# A nanobody at the surface of Peptidase S24

The target, Peptidase S24 from a Holosporales bacterium: MSDQNTPLFQSILSSSFVTKTGADSHQALDLNKLLMPHPITTFFVRVQSDAMICDNINKEDILIVDKSLTPKHNDIIIAILDGEQLVRRLIKEKDHIFLSSNGGKDLRPIEEDSDFSVWGVVTYIIHKVSS

The starting binder, a nanobody of 125 residues: QVQLQESGGGLVQPGGSLRLSCAASGLTSSTNAMGWFRQAPGKEREFVAMIKRRSGRTDYADSVKGRFTISRDNGKNTVYLQMDSLKPEDTAVYYCAATQDLAPGLTTAEQYSSWGQGTQVTVSS

The predicted pose of the binder on its target:
Amino acid sequence: MSDQNTPLFQSILSSSFVTKTGADSHQALDLNKLLMPHPITTFFVRVQSDAMICDNINKEDILIVDKSLTPKHNDIIIAILDGEQLVRRLIKEKDHIFLSSNGGKDLRPIEEDSDFSVWGVVTYIIHKVSS
Amino acid sequence: QVQLQESGGGLVQPGGSLRLSCAASGLTSSTNAMGWFRQAPGKEREFVAMIKRRSGRTDYADSVKGRFTISRDNGKNTVYLQMDSLKPEDTAVYYCAATQDLAPGLTTAEQYSSWGQGTQVTVSS
Repeated sequence: MSDQNTPLFQSILSSSFVTKTGADSHQALDLNKLLMPHPITTFFVRVQSDAMICDNINKEDILIVDKSLTPKHNDIIIAILDGEQLVRRLIKEKDHIFLSSNGGKDLRPIEEDSDFSVWGVVTYIIHKVSS
Repeated sequence: QVQLQESGGGLVQPGGSLRLSCAASGLTSSTNAMGWFRQAPGKEREFVAMIKRRSGRTDYADSVKGRFTISRDNGKNTVYLQMDSLKPEDTAVYYCAATQDLAPGLTTAEQYSSWGQGTQVTVSS
């Protein structure tokens, strides 16, 4: 009935995350090192729109964005489109670029006369589940 | 295969004007911007001006703002650099370049993958 299992907790916690039971817990996961491997080019962006909710990005989530990365197909990016900053999924098909939102249901082509650039690539989404 | 050919360089007196041209062939829809860089003797190549191919948005190095104007023809395959109020410190080899890089700032030479052979501009009295 309950899924609580003490051996599972120990097994799960021994890999990339060190438990808090040791006296030297600073050997544990360092979130600054994990989330900011390139701190000069890494930025935090607070999501202000529901456009990407079907891509698991909720309003108020914190995005960790790295400006040094080259954007690839299917990356979540901060796009600048005609001066507007948008959180979108980048779709690169042959010679065409689209910005995807709403889980792929909204696919916006980049027009010939629009001003488009990629400000940075989203590497992490920090979603607070408990208020 | 992108190929770039500069023309229009020469000798001009201080305060004079020149217009450089860069004819491009083999540009694809993935070409994002074209620009001009320059290299004076003993110095590294430095950014001069850039024009986004789709939008036509331009950017300039601070040292040339208000004096130089980048533009393009209607076909977007030829880029021009109008250089007014020339100074001796503008003396350099001027290079045309093209990039597919999507970054918002396109002001470093490492972002540009295609380059012309260069044209000499000399400003002396």

The target's site combines a strand running from Phe116 to Trp119, nearby hydrophobic residues such as Ile97, and an acidic loop from Glu111 to Asp115. Of the binder's three recognition loops, CDR1 lies against target Asp95, CDR2 faces the acidic loop, and CDR3 meets the strand. Numbering is sequential along each chain and follows no antibody scheme.

All structures and binding effects here are model predictions, so experiments might show something different. Each variant is built on the template, the best design so far, and replaces it only by improving on it. Mutations are always in the binder.

## CDR3 and the target strand

Arg54Lys/Leu102Lys alters an arginine that rests on target Glu112 and a leucine that contacts target Ile97, Phe116 and Val118. Against the target, this variant is predicted to perform far worse than the template. No reliable binding pose emerges. Burying a charge among hydrophobic side chains is a plausible cost, though losing Arg54 may also matter.

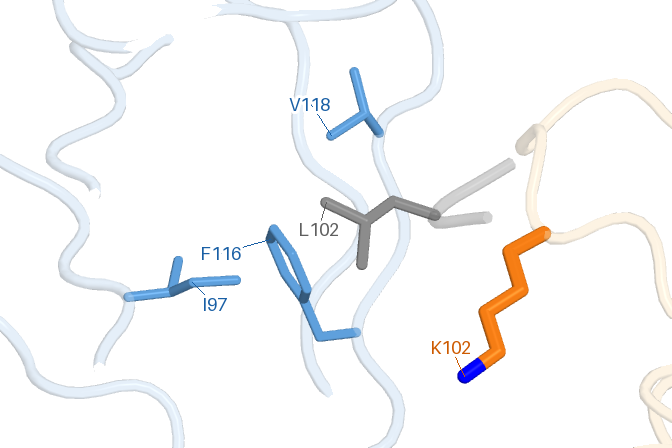
Leu102Lys beside target Ile97, Phe116 and Val118, with the old side chain gray, the new one orange and target residues blue. Each close-up shows one of several predicted models, with close polar atoms joined by dashes; the text follows the consensus of the predictions, so the two can differ.

Ser55Gln/Leu102Tyr/Pro104Trp replaces a serine hydrogen-bonded to target Asp115, the same leucine, and a proline lying against target Ile80, Ser117 and Trp119. Predicted recognition of the target is poorer. The binder's placement becomes uncertain, perhaps because three larger side chains crowd the interface.

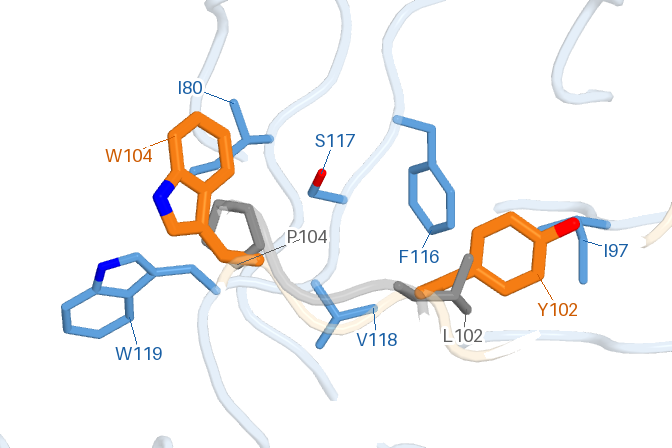
Leu102Tyr and Pro104Trp with target Ile80, Ile97 and Phe116 through Trp119.

Ser29Asn/Pro104Ile changes that proline along with a serine touching target Asp95. When the pair enters the template, modelled binding improves, and both mutations are kept. Asn29 still touches Asp95, while Ile104 contacts target Ser117, Val118 and Trp119 and forms a backbone hydrogen bond with Val118. Unlike proline, isoleucine has a backbone NH to offer a strand, which may explain the gain. Binder Leu102 also reaches target Leu90 and Lys92.

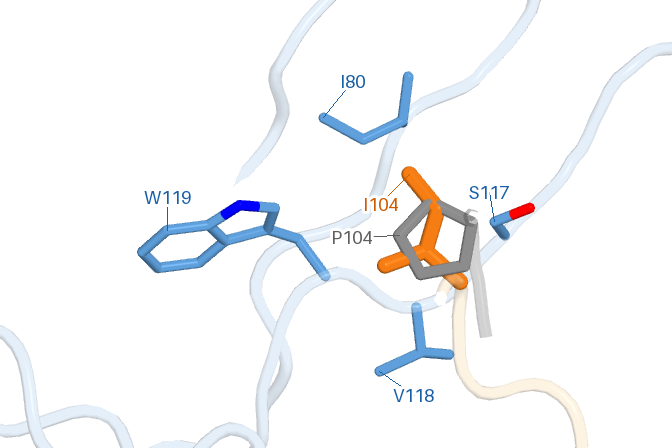
Pro104Ile with target Ile80, Ser117, Val118 and Trp119.

## CDR2 and the acidic loop

Lys52Ile/Asp101Ser removes a lysine that hydrogen-bonds to target Ser117 and the Phe116 backbone, and an aspartate that grazes target Thr70 and Pro71. If we introduce these, we can expect much looser binding. The complex has no dependable pose. Isoleucine's side chain cannot supply the lysine's hydrogen bonds, a likely part of the loss.

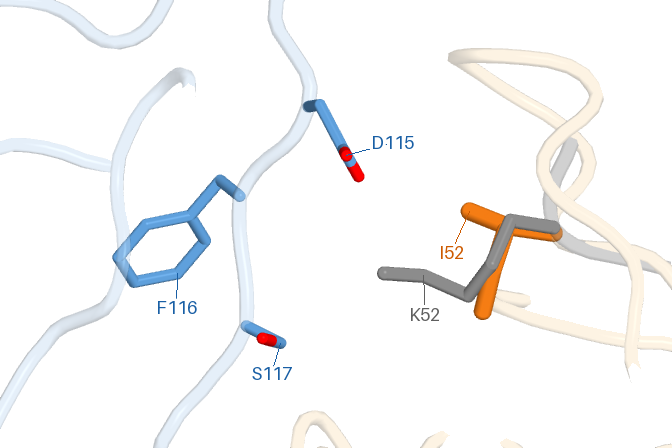
Lys52Ile with target Asp115, Phe116 and Ser117.

Ser55Gly/Gln100Asp exchanges the serine bonded to target Asp115 and a glutamine with no stable target contact. The predicted binding outlook is positive, and this becomes the template. Gly55 makes backbone-to-backbone hydrogen bonds with target Glu112 and Ser114, and Asp100 just reaches target Lys92. Glycine's small size and flexibility may let the two backbones approach, while the aspartate may add a weak charge attraction.

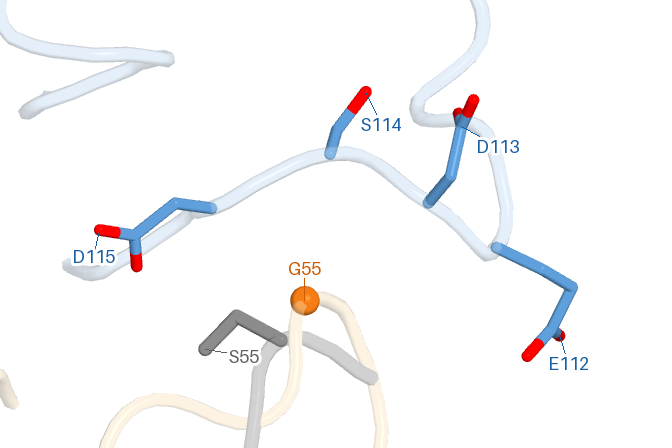
Ser55Gly beside the target loop from Glu112 to Asp115.

In Arg53His/Arg54Phe, both original arginines meet target Glu112, the first through a salt bridge. The computed effect is a looser hold on the target. His53 still touches Glu112, and Phe54 spreads across target Ile97, Ile110, Glu111, Glu112 and Phe116, but binder Arg57 loses a hydrogen bond to target Ser117. The added packing probably cannot repay the removal of positive charge beside an acidic loop.

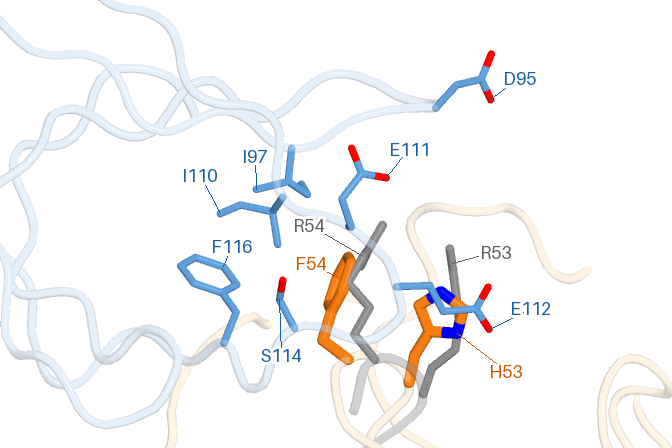
Arg53His and Arg54Phe with target residues including Ile97, Ile110, Glu112 and Phe116.

## The rim of the site and its neighbours

Asn29Ser/Asp101Ile changes the residue against target Asp95 and the one brushing target Thr70 and Pro71. This variant is predicted to perform far worse than the template. Ser29 gains hydrogen bonds to Asp95 and Ile101 settles against Thr70, so the contacts do not explain the loss.

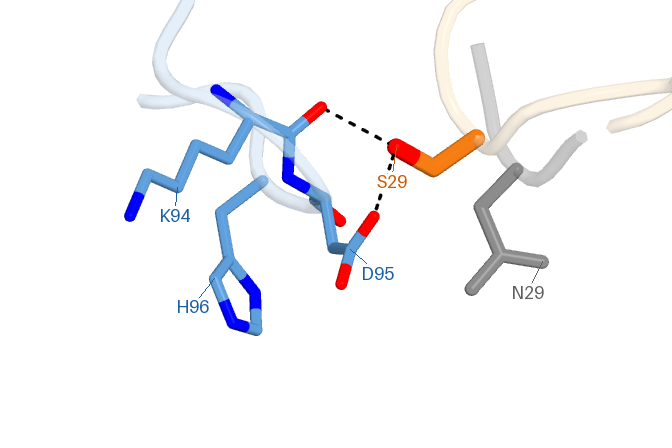
Asn29Ser with target Lys94, Asp95 and His96.

Asp100Tyr/Ala103Pro/Ile104Gly replaces the aspartate near target Lys92, an alanine skimming target Pro71 and Val118, and the isoleucine paired with the strand. Modelled recognition is much poorer, with no trustworthy pose. Proline restricts the backbone and glycine removes a packing side chain, so together they may disrupt the fit of CDR3.

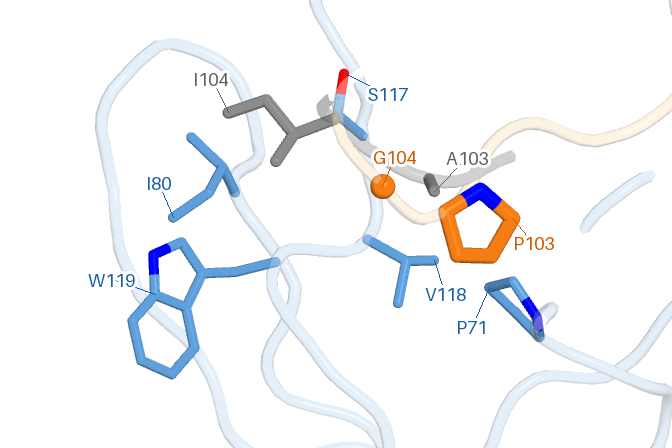
Ile104Gly and Ala103Pro, laid onto the template's pose, with target Pro71, Ile80 and Ser117 through Trp119.

Arg57Ile/Asp101Gln alters an arginine that forms a salt bridge with target Asp115 and a hydrogen bond with Ser117, plus the aspartate near target Thr70. When these enter the template, predicted binding is greatly weakened. Ile57 keeps only packing against Asp115, and Gln101 leans on Thr70. A hydrophobic group beside a carboxylate may be costly, but position 101 could share the blame.

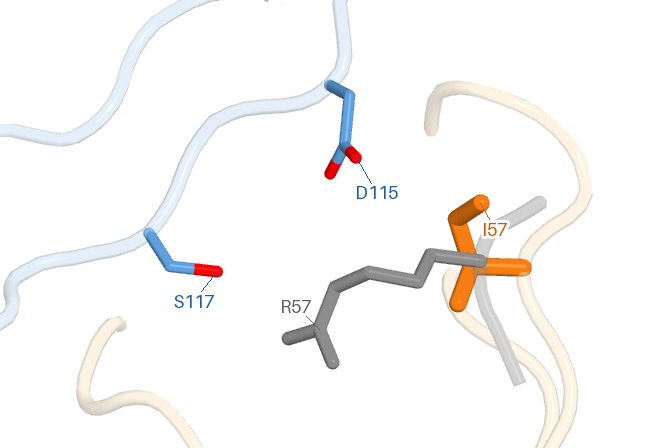
Arg57Ile with target Asp115 and Ser117.

Ser30Glu/Arg57Gln/Ala103Ser changes the same arginine, a serine without a lasting target contact, and the alanine near target Pro71 and Val118. If we introduce all three, we can expect tighter binding, so they are carried forward. Glu30 approaches target Lys94, Gln57 rests on Asp115, and Ser103 lightly contacts target Leu69 through Pro71, Ser117 and Val118. The arginine's salt bridge thus appears dispensable here. Charge attraction at Glu30 may help, though such faint contacts leave the cause open.

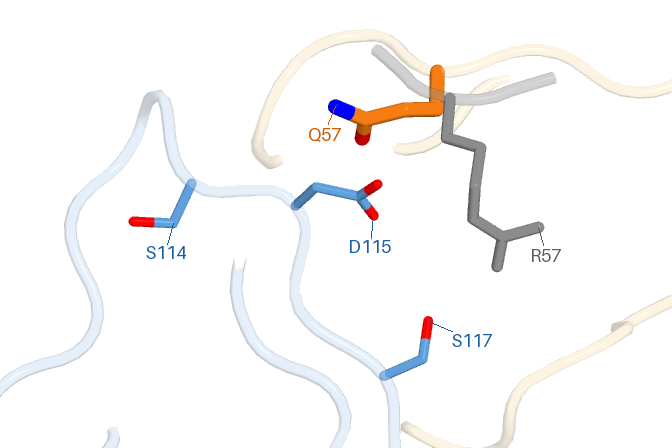
Arg57Gln with target Ser114, Asp115 and Ser117.

Glu30Ser/Gln57Arg/Ser103Tyr revisits those three contacts, restoring two earlier residues and enlarging the third. The predicted binding outlook is strongly negative. Ser30 loses touch with target Lys94, yet Arg57 recovers its polar bonds and Tyr103 hydrogen-bonds to the backbone of target Asp66, Lys67 and Leu69. Binder Arg54 and Ile104 lose packing against target Ile97 and Val118, respectively, suggesting that the ring may gain its contacts by displacing others.

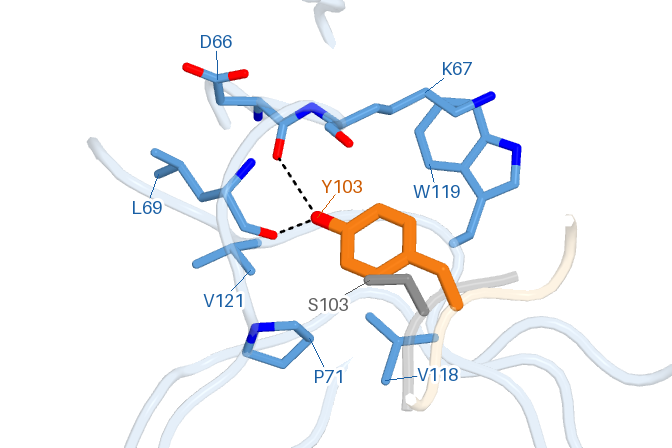
Ser103Tyr with target residues including Asp66, Lys67, Leu69, Pro71 and Val118.

Glu30Ser/Lys52Arg/Ser103Phe changes the light contacts near target Lys94 and Pro71, together with the lysine bonded to target Phe116 and Ser117. The computed hold is far looser, and the binder cannot be placed reliably. Arginine preserves the charge at 52, so added bulk there or at 103 is a reasonable suspect, as is the loss of Glu30.

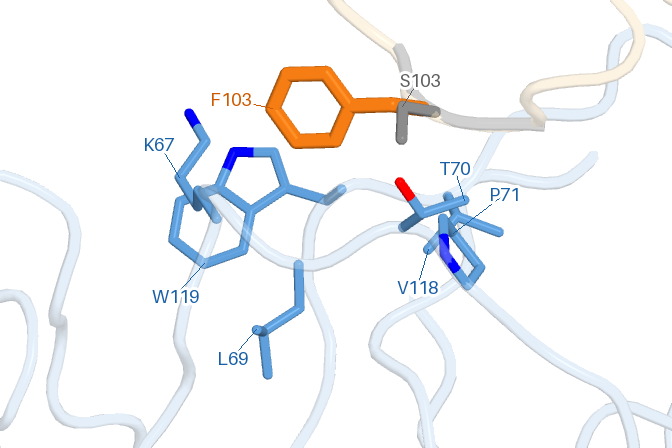
Ser103Phe with target Lys67, Leu69 through Pro71, Val118 and Trp119.

Thr31Ile/Asp101Asn replaces a threonine with no persistent target contact and the aspartate grazing target Thr70 and Pro71. This variant is predicted to perform better than the template and takes its place. Neither position gains contacts. However, binder Arg54 now hydrogen-bonds to the backbone of target Asp95, and binder Asp100 forms a salt bridge and a backbone hydrogen bond with target Lys92. The benefit looks indirect, perhaps arising from a small adjustment of the loops.

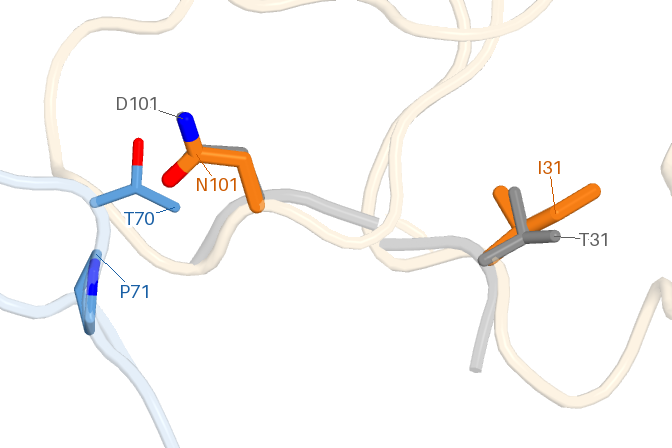
Asp101Asn and Thr31Ile, shown with target Thr70 and Pro71.

## Backbone contacts in CDR2 and CDR3

Gly55Thr/Asn101Asp changes the glycine bonded to the backbone of target Glu112 and the asparagine near target Thr70 and Pro71. Predicted recognition is much poorer. Asp101 keeps those light contacts, but Thr55 loses the backbone bond and merely skims target Asp113 through Asp115. Binder Lys52 loses a salt bridge to Asp115, and Arg54 lets go of target Asp95 and Ile97. A branched side chain at 55 may push CDR2 away, although the reversal at 101 could contribute.

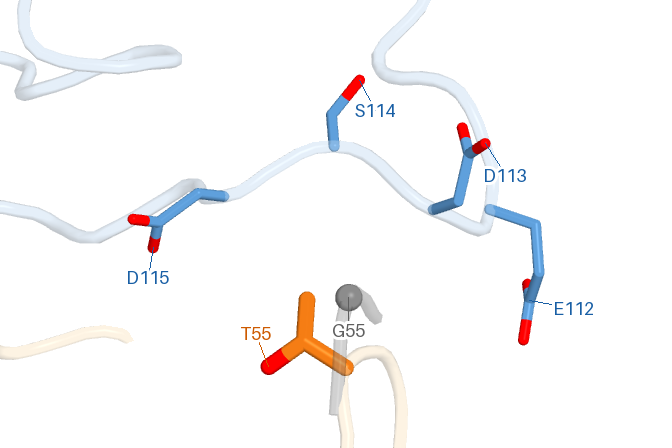
Gly55Thr beside target Glu112 through Asp115.

Leu102Gln/Ile104Leu alters the leucine nestled among target Leu90, Lys92, Ile97 and Phe116, and the isoleucine along target Ser117 through Trp119. When these enter the template, modelled binding is weakened. Both backbone bonds to target Val118 survive. Gln102 hydrogen-bonds to Lys92 but leaves Leu90, Leu104 no longer packs against Val118, and binder Lys52 loses its salt bridge. Side-chain fit therefore seems to matter even with the backbones paired.

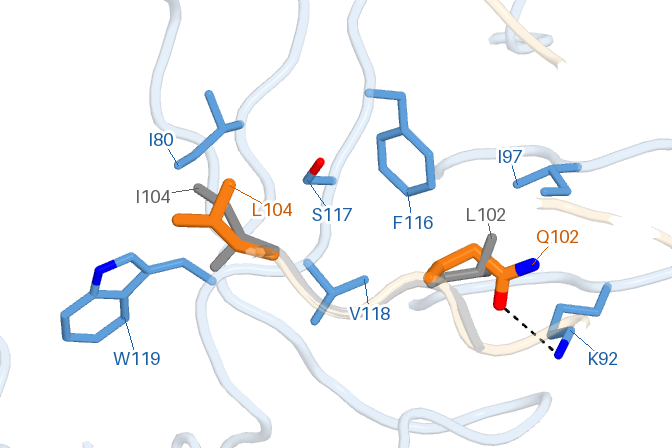
Leu102Gln and Ile104Leu with target Ile80, Lys92, Ile97 and Phe116 through Trp119.

Gly55Ser/Gln57Ser/Ser103Gly replaces the glycine bonded to target Glu112, the glutamine on target Asp115, and the serine near target Pro71. The computed binding outlook is strongly negative. Ser55 rests on Asp115 without the backbone bond, while Ser57 and Gly103 make only glancing contacts. Binder Arg54 loses its bond to target Asp95, and Ile104 its packing against target Ser117. Several small losses probably add up across both loops.

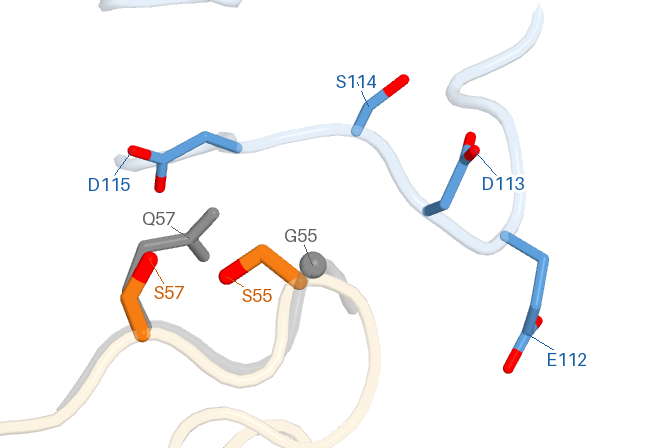
Gly55Ser and Gln57Ser beside target Glu112 through Asp115.

Arg54Thr/Ile104Pro changes an arginine that contacts target Asp95, Ile97 and Glu112, and the isoleucine bonded to target Val118. If we introduce the pair, we can expect far looser binding. No convincing pose is found. Threonine lacks arginine's reach and charge, and proline cannot donate a backbone hydrogen bond, so both loops may suffer. The starting design had a defined pose with Pro104, which argues against blaming proline alone.

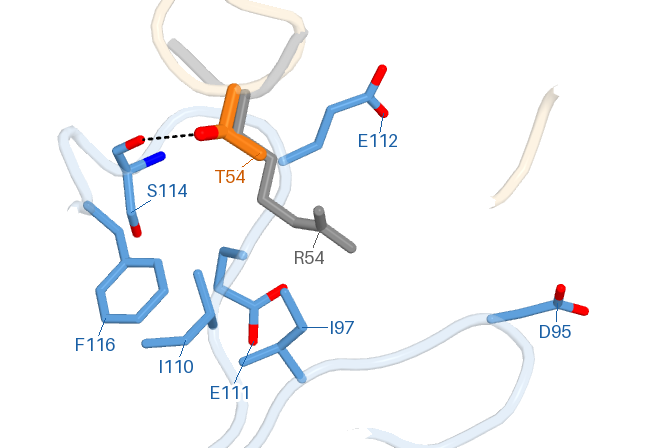
Arg54Thr with target residues including Asp95, Ile97, Glu112 and Phe116.

Leu102Tyr/Ser103Lys/Ile104Pro replaces both residues that hydrogen-bond to target Val118 and the lightly touching serine between them. The predicted hold is far looser, and the binding geometry is again uncertain. Two bulkier residues followed by a proline probably fit poorly along the strand.

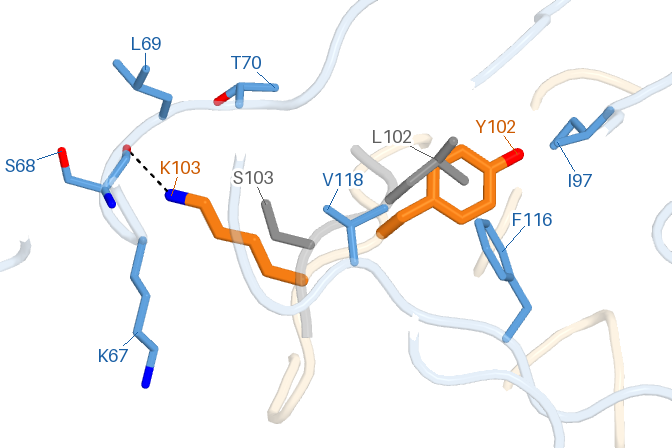
Leu102Tyr and Ser103Lys with target Lys67 through Thr70, Ile97, Phe116 and Val118.

## The whole interface

The best design is the template established by Thr31Ile/Asp101Asn. Relative to the start it carries Ser29Asn/Ser30Glu/Thr31Ile/Ser55Gly/Arg57Gln/Gln100Asp/Asp101Asn/Ala103Ser/Pro104Ile, and it is predicted to bind far better, with a confidently modelled interface.

Its sequence: QVQLQESGGGLVQPGGSLRLSCAASGLTNEINAMGWFRQAPGKEREFVAMIKRRGGQTDYADSVKGRFTISRDNGKNTVYLQMDSLKPEDTAVYYCAATDNLSIGLTTAEQYSSWGQGTQVTVSS

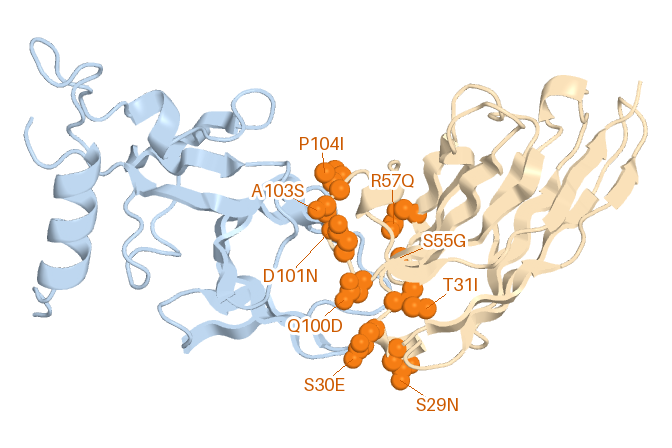
The final complex, with the target pale blue, the binder pale orange and side chains that differ from the start as orange spheres.

Because every variant combines mutations, preferences at single positions remain inferences. In CDR3, the predictions favor backbone pairing with target Val118, supported by aliphatic side chains: leucine at 102 and isoleucine at 104. Around these they favor a small serine at 103, a neutral asparagine at 101, and aspartate at 100 facing target Lys92.

In CDR2, they favor the long, positive side chains of Lys52, Arg53 and Arg54 near the target's acidic loop, glycine at 55 for a close backbone approach, and a polar glutamine at 57. In CDR1, Asn29 and Glu30 supply polar rim contacts with target Asp95 and Lys94.

The predictions disfavor charged, polar or aromatic replacements at 102, bulk at 103, proline or glycine at 103 and 104, and a side chain at 55. They also argue against adding contacts at the expense of the binder's existing fit to the strand and the acidic loop.